User: The target is a Fur family transcriptional regulator from Sphingobacterium: MEHMRIALQEDIHRLLQDYCIEQQLQYSRKRHIILDQILLQKDWIDAVDLWISMKRTVSVSCIYQTLRLFVSAGIVEKKMKEDRTKLFRIAIKPD

The starting binder is a nanobody, numbered sequentially along its chain: QVQLVESGGGLVQAGGSLRLSCAASGYTSSYKAMGWFRQAPGKEREGVAAMHSSVDTALYADSVKGRFTISRDKGKNTVYLQMDSLKPEDTATYYCAALPSFSSDSPSTQWGQGTQVTVSS

The predicted pose of the binder on its target:
Amino acid sequence: MEHMRIALQEDIHRLLQDYCIEQQLQYSRKRHIILDQILLQKDWIDAVDLWISMKRTVSVSCIYQTLRLFVSAGIVEKKMKEDRTKLFRIAIKPD
Amino acid sequence: QVQLVESGGGLVQAGGSLRLSCAASGYTSSYKAMGWFRQAPGKEREGVAAMHSSVDTALYADSVKGRFTISRDKGKNTVYLQMDSLKPEDTATYYCAALPSFSSDSPSTQWGQGTQVTVSS
């Protein structure tokens, strides 16, 4: 299980690098560490809780912009709570 | 609605090869990937390979890496699965899917009807 997840993370990073090239964007260090953090989440998380889990090392605005990119790439899913809070989770799950 | 037409399944001896095809019509930008899943009797459906809709990056299950290759015809929304060095444990119904995300559990995932692959020893 853990060995498959490590290999899968490298594939997801490569996919995002290629997607960013296609979109004329950069796959920055900040985007890289945001991906690593969301890959660790077991369930839906909002952007503020993700920011706290990263010890506030990047801005909340950067997290929202990056999650939007991940959703457009198909790697992250989003949903909305009744209070309009957006929740996010990694789309690729270990079996 | 997207329509998926699968072909290429059949019976093959171990060590042999098959090529599956899936042609999509009505494919929209809401789908981020196309992929292949398989289900053997008494087992859960599992992902085999998936390819992003706009870039050439592919993802594979570890059990098929080095043996299976997913590819696409960019102009026709058609994906292929080249299956080499087939083993009896590859025996399953293979399903093509159009994926709104790389997750197979989305209710918006569209599935083909499946094609049987049987690998005899």

Where do they meet?

Model: The nanobody's CDR2 lies against a target helix bearing D11, L15, D18, Y19 and E22. CDR3 reaches the target's loop residues G74, A91 and I92, and framework K65 forms a salt bridge with target D11. All structures and binding changes here are computed, not measured. Each variant mutates the nanobody and is compared with the template, the best design so far.

User: K32 in CDR1 rests against target G74. What does K32I do?

Model: It is predicted to be tolerated, with no real gain, so the template stays. Isoleucine touches the same glycine, suggesting that this contact doesn't need a charge.

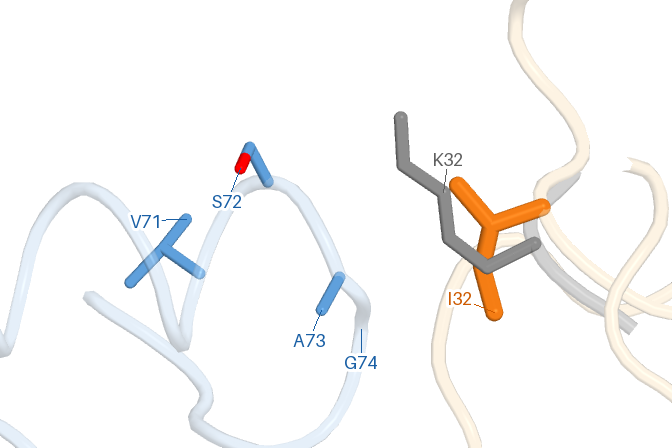
K32I near target A73 and G74, with the old side chain gray, the new one orange and the target's residues blue. Each close-up shows one of several predicted models, with close polar atoms joined by dashes; some don't hold up in repeat predictions, and the text doesn't count them.

User: F102 in CDR3 contacts target L15, G74 and I92, with a backbone hydrogen bond to G74. What about F102Y?

Model: Computed binding goes up, and this becomes the template. Tyrosine keeps those contacts and adds target I75 and A91, while nanobody S54 comes against target Y19. The slightly longer side chain probably fills this largely nonpolar patch better.

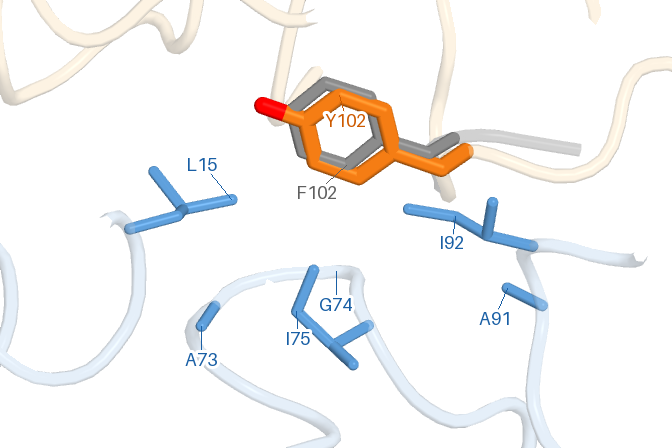
F102Y among target L15, G74, I75, A91 and I92.

User: H52 in CDR2 touches target L15 and Y19 and hydrogen-bonds to the backbone of A73. What if H52Y is paired with Y102F, at the tyrosine on that patch?

Model: The predicted effect is strongly negative, and no reliable pose emerges. Phenylalanine already worked at 102 in the starting design, so suspicion falls on the larger ring at 52, though it isn't tested alone.

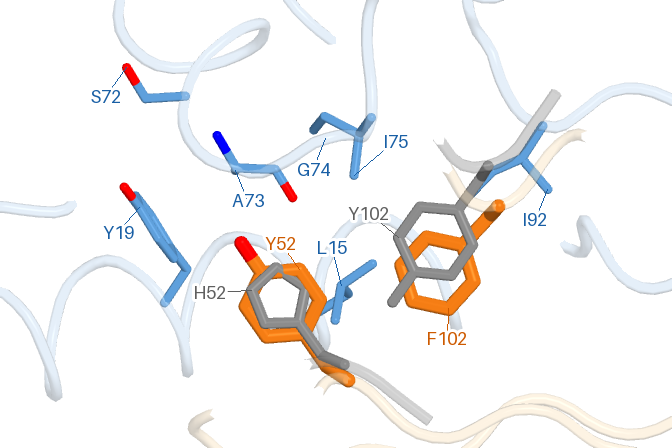
H52Y/Y102F with target L15, Y19, A73 and I75.

User: T57 in CDR2 lies on target L15 and hydrogen-bonds to D18. How does T57I fare?

Model: Computed binding drops sharply, leaving the nanobody's placement uncertain. Isoleucine is branched like threonine but has no hydroxyl, so it probably leaves the target aspartate without its partner.

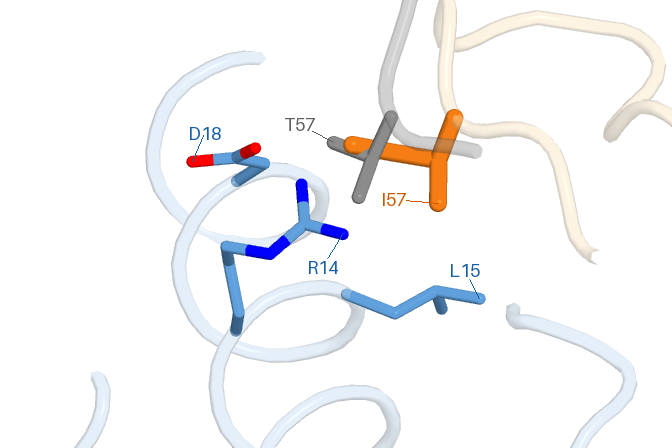
T57I beside target R14, L15 and D18.

User: V55 sits against target D18 and E22, and S103 touches target A91, bonding backbone to backbone. What comes of V55A/S103G?

Model: A large predicted loss, with no dependable model of the complex. Alanine offers the helix less surface and glycine may loosen CDR3, so either could be responsible.

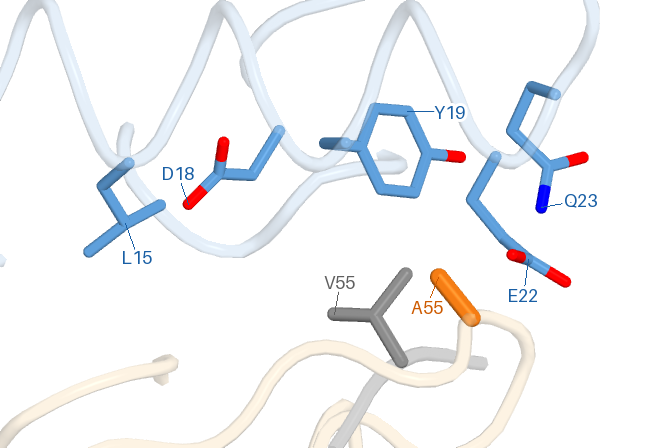
V55A, from V55A/S103G, near target D18 and E22.

User: And H52W alone, replacing the histidine that meets target L15, Y19 and A73?

Model: It is predicted to be severely damaging, and the binder finds no convincing position. Tryptophan can donate a hydrogen bond, but its double ring is probably too big to do so from histidine's place.

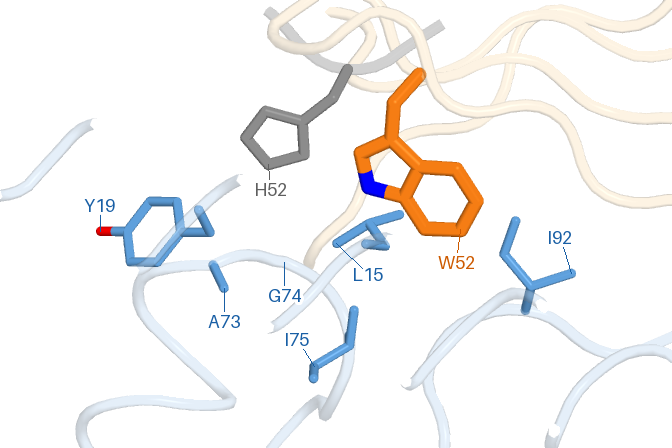
H52W with target L15, Y19 and A73.

User: In CDR2, S54 touches target Y19 and L59 touches target D11. What happens with S54L/L59E?

Model: Computed binding falls steeply, without a trustworthy pose. Glutamate would put a negative charge beside D11, and leucine may crowd Y19, but the two effects can't be separated.

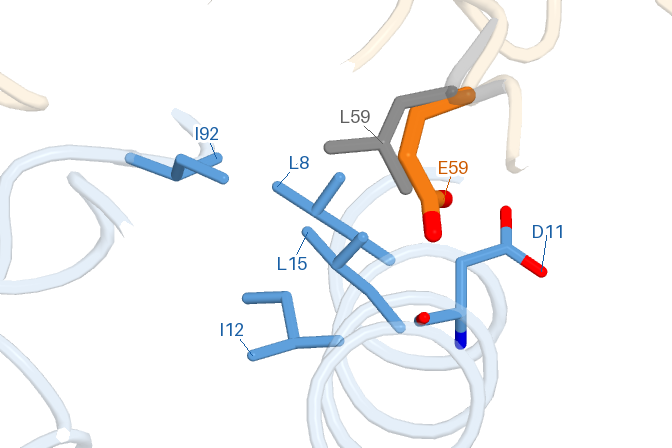
L59E, from S54L/L59E, laid onto the template's pose near target D11 and L15.

User: What about V55E, at the valine lying against target D18 and E22?

Model: The predicted loss is large, and the docking becomes uncertain. A carboxylate beside two acidic target side chains would likely be repelled.

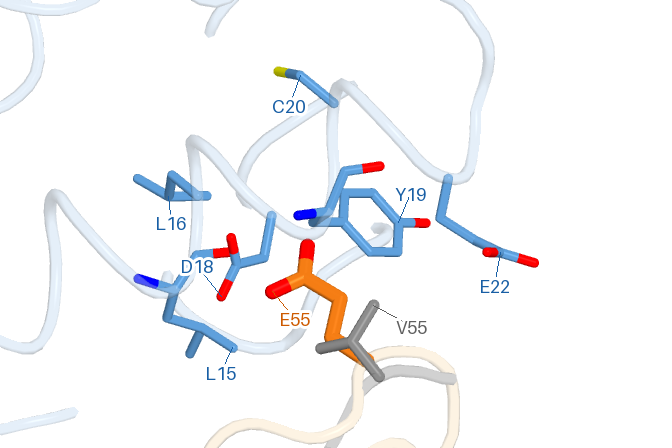
V55E laid onto the template's pose beside target D18 and E22.

User: S54G/Y102N changes the serine on target Y19 and the tyrosine on target L15, I75 and I92. What follows?

Model: The pair is predicted to be very damaging, and no clear binding mode remains. Asparagine is a small, polar substitute for a ring on a nonpolar patch, though losing the side chain at 54 may also matter.

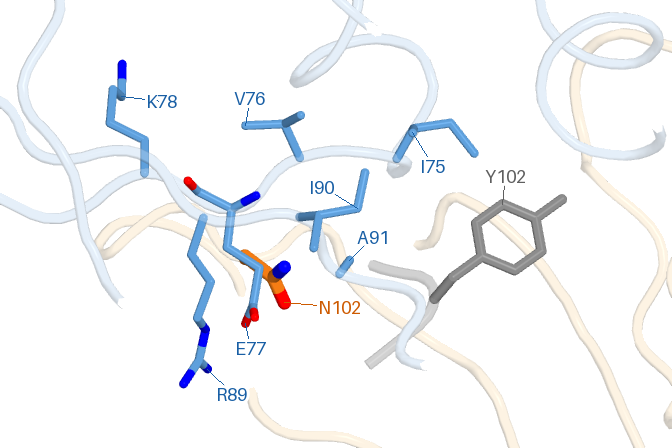
Y102N, from S54G/Y102N, laid onto the template's pose with target I75 and A91.

User: In CDR3, S101 touches target G74, and S103 lies along target A91. What does S101T/S103N do?

Model: It gives a predicted gain, and both mutations enter the template. N103 keeps the backbone bond to A91 and now touches and hydrogen-bonds to target E77, while T101 only grazes G74, E77 and A91. The longer amide reaching the glutamate is a plausible reason, but neither mutation is isolated.

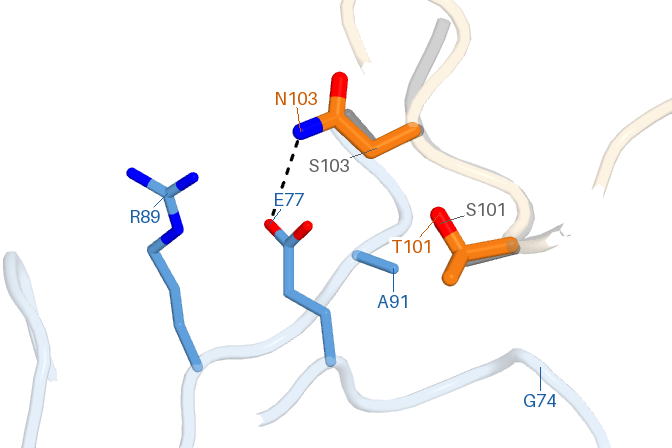
S101T/S103N with target G74, E77 and A91.

User: T57 meets target L15 and D18, and L59 meets target D11. How about T57L/L59F?

Model: Computed binding goes far down, and the complex can't be modelled with confidence. Like isoleucine, leucine at 57 cannot hydrogen-bond to D18. The ring at 59 may carry its own cost.

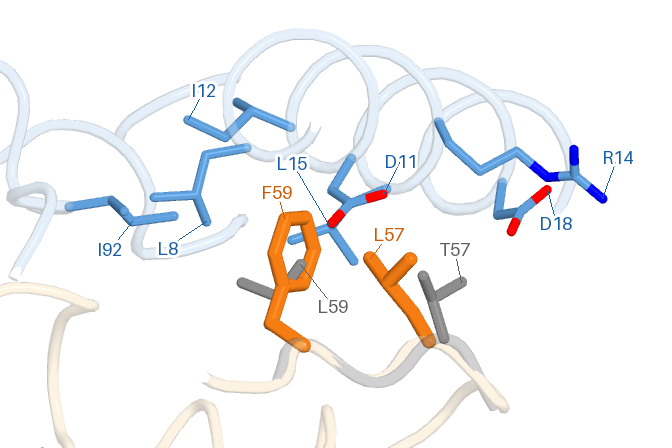
T57L/L59F laid onto the template's pose near target D11, L15 and D18.

User: Next is S54K/Y102F, at the serine touching target Y19 and the tyrosine contacting target L15, G74, I75 and I92.

Model: The predicted effect is negative. K54 only brushes target Y19, E22 and Q23, while F102 keeps the backbone bond to G74 but no longer packs against it. This agrees with the earlier preference for tyrosine, although the lysine may share the blame.

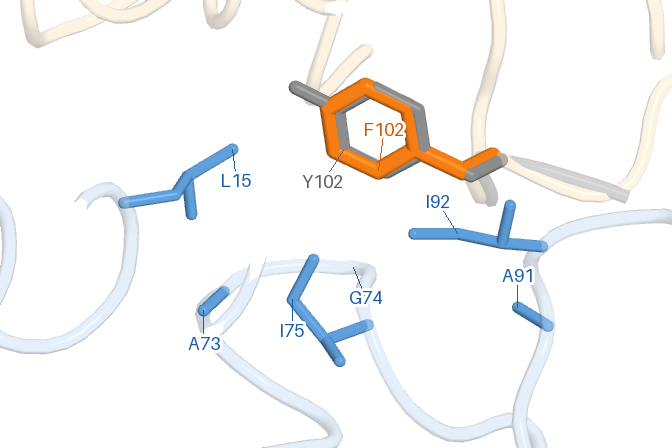
Y102F, from S54K/Y102F, among target L15, G74, I75 and I92.

User: H52 touches target L15 and Y19 and bonds to A73, with S54 also on Y19. What does H52N/S54A give?

Model: Computed binding is about level, so neither is adopted here. N52 loses the packing but keeps the hydrogen bond to the A73 backbone, and A54 still touches Y19. That bond may be histidine's main job, though the alanine could be offsetting a loss.

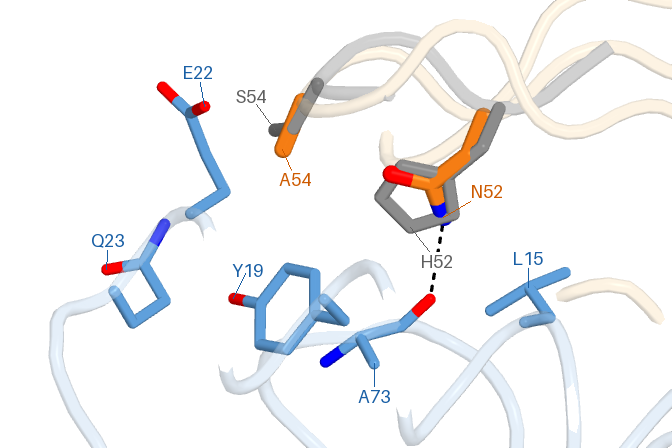
H52N/S54A with target L15, Y19 and A73.

User: T101 lightly touches target G74, E77 and A91, and S54 rests on target Y19. What about S54T/T101I?

Model: There is a large predicted loss. I101 packs against all three of its neighbours and nanobody K32 gains a hydrogen bond to the target's S72 backbone, but N103 stops packing on E77 and T54 only skims Y19 and E22. The added bulk may displace more useful contacts, though the contacts alone don't explain so big a drop.

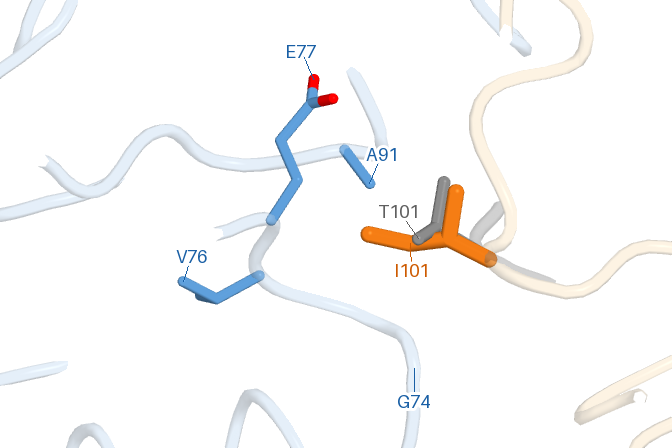
T101I, from S54T/T101I, near target G74, E77 and A91.

User: P100 grazes target G74, next to T101 with its light contacts to G74, E77 and A91. How does P100Y/T101H turn out?

Model: It is predicted to be highly damaging, with no settled pose. Two rings may not fit here, and removing proline could change the shape of CDR3.

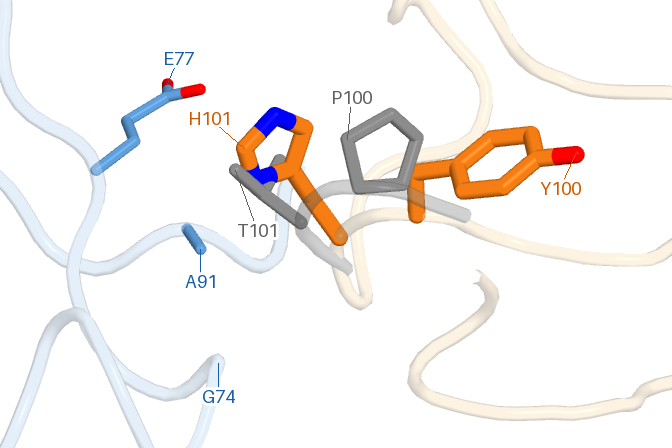
P100Y/T101H near target G74, E77 and A91.

User: S54 touches target Y19, whereas S106 in CDR3 has no steady target contact. And S54A/S106N?

Model: This is predicted to be advantageous, and both join the template. A54 stays on Y19, and N106 just reaches target E77. A methyl group may suit the aromatic ring, but the contacts change too little to explain the gain or assign it to either mutation.

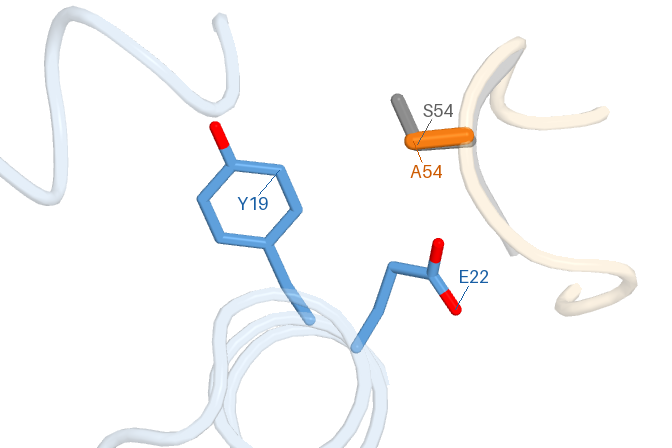
S54A, from S54A/S106N, beside target Y19 and E22.

User: What does H52M do to the position that touches target L15 and Y19 and bonds to the A73 backbone?

Model: Computed binding goes down a long way. Methionine keeps both packing contacts, and nanobody K32 and L59 gain contacts with target S72 and L15 respectively, but the hydrogen bond is gone. Asparagine kept the bond without the packing and was tolerated alongside S54A, so the bond appears to matter more.

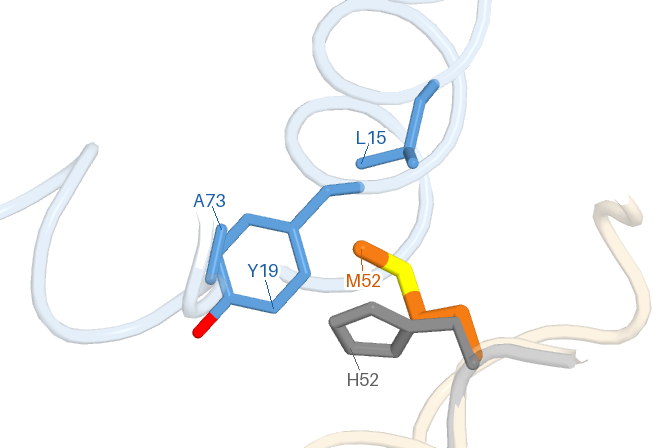
H52M with target L15, Y19 and A73.

User: L59 touches target D11, and N103 contacts target A91 and hydrogen-bonds to E77. What about L59Y/N103R?

Model: The predicted effect is heavily negative, and no credible pose is found. Arginine could in principle pair with E77, but it may be too long or be repelled by target R89. Tyrosine at 59 could equally be the problem.

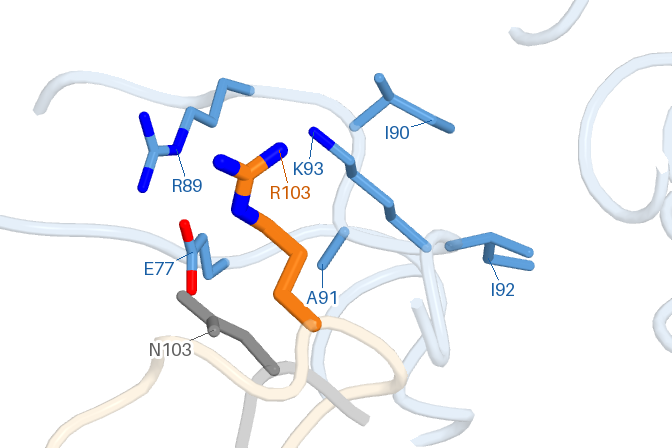
N103R, from L59Y/N103R, near target E77, R89 and A91.

User: L59H/Y102W replaces the leucine on target D11 and the tyrosine on target L15, I75 and I92. What happens?

Model: Another large predicted loss, with the binding mode unresolved. Tryptophan may overfill the patch. However, every variant changing L59 also fares badly, always with a second mutation, so the cause stays open.

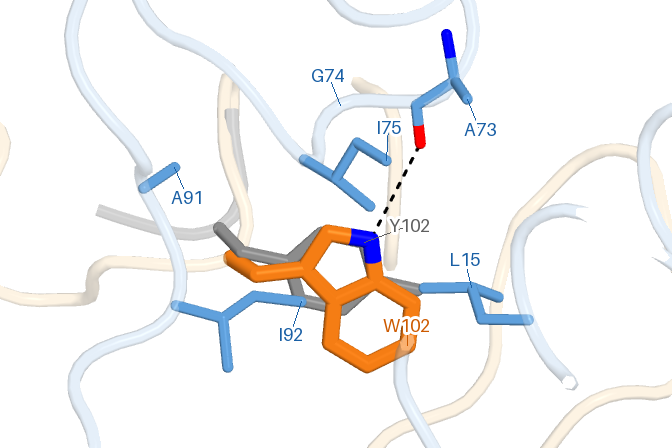
Y102W, from L59H/Y102W, among target L15, G74, I75 and I92.

User: Which design is best overall?

Model: The one carrying S54A/S101T/F102Y/S103N/S106N: QVQLVESGGGLVQAGGSLRLSCAASGYTSSYKAMGWFRQAPGKEREGVAAMHSAVDTALYADSVKGRFTISRDKGKNTVYLQMDSLKPEDTATYYCAALPTYNSDNPSTQWGQGTQVTVSS

Its predicted binding is far better than the starting nanobody's, and the modelled interface is moderately confident.

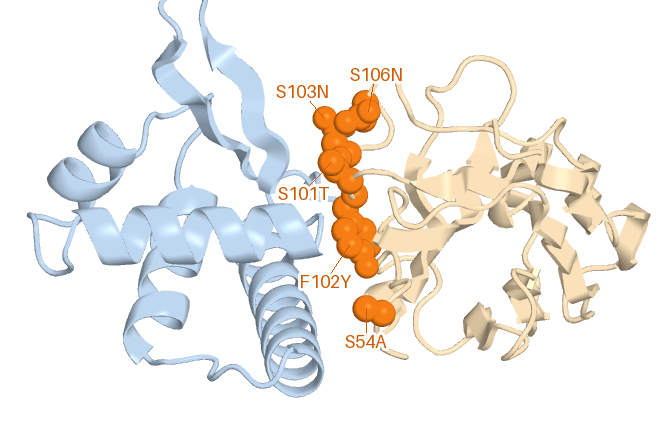
The whole final complex, with the target pale blue, the nanobody pale orange and the side chains that differ from the start as orange spheres.

User: What does this target want from a binder?

Model: In CDR3, the predictions favor tyrosine at 102, covering target L15, I75 and I92 while its backbone bonds to G74. Next to it they favor threonine at 101 together with asparagine at 103, which hydrogen-bonds to target E77.

In CDR2, they favor compact hydrogen-bond donors: histidine, or possibly asparagine, at 52 for the target's A73 backbone, and threonine at 57 for target D18. A small residue suits 54 against target Y19, with alanine adopted alongside N106, and valine suits 55. L59 and K65 meet target D11 and are best kept, though L59 is never changed alone and K65 is untested.

The predictions argue against nonpolar replacements at 52 or 57, tryptophan at 52, and negative charge facing target D18 and E22. Bulkier residues at 54, 59 and 100 to 103, beyond those adopted, also look risky, although that evidence comes from paired mutations.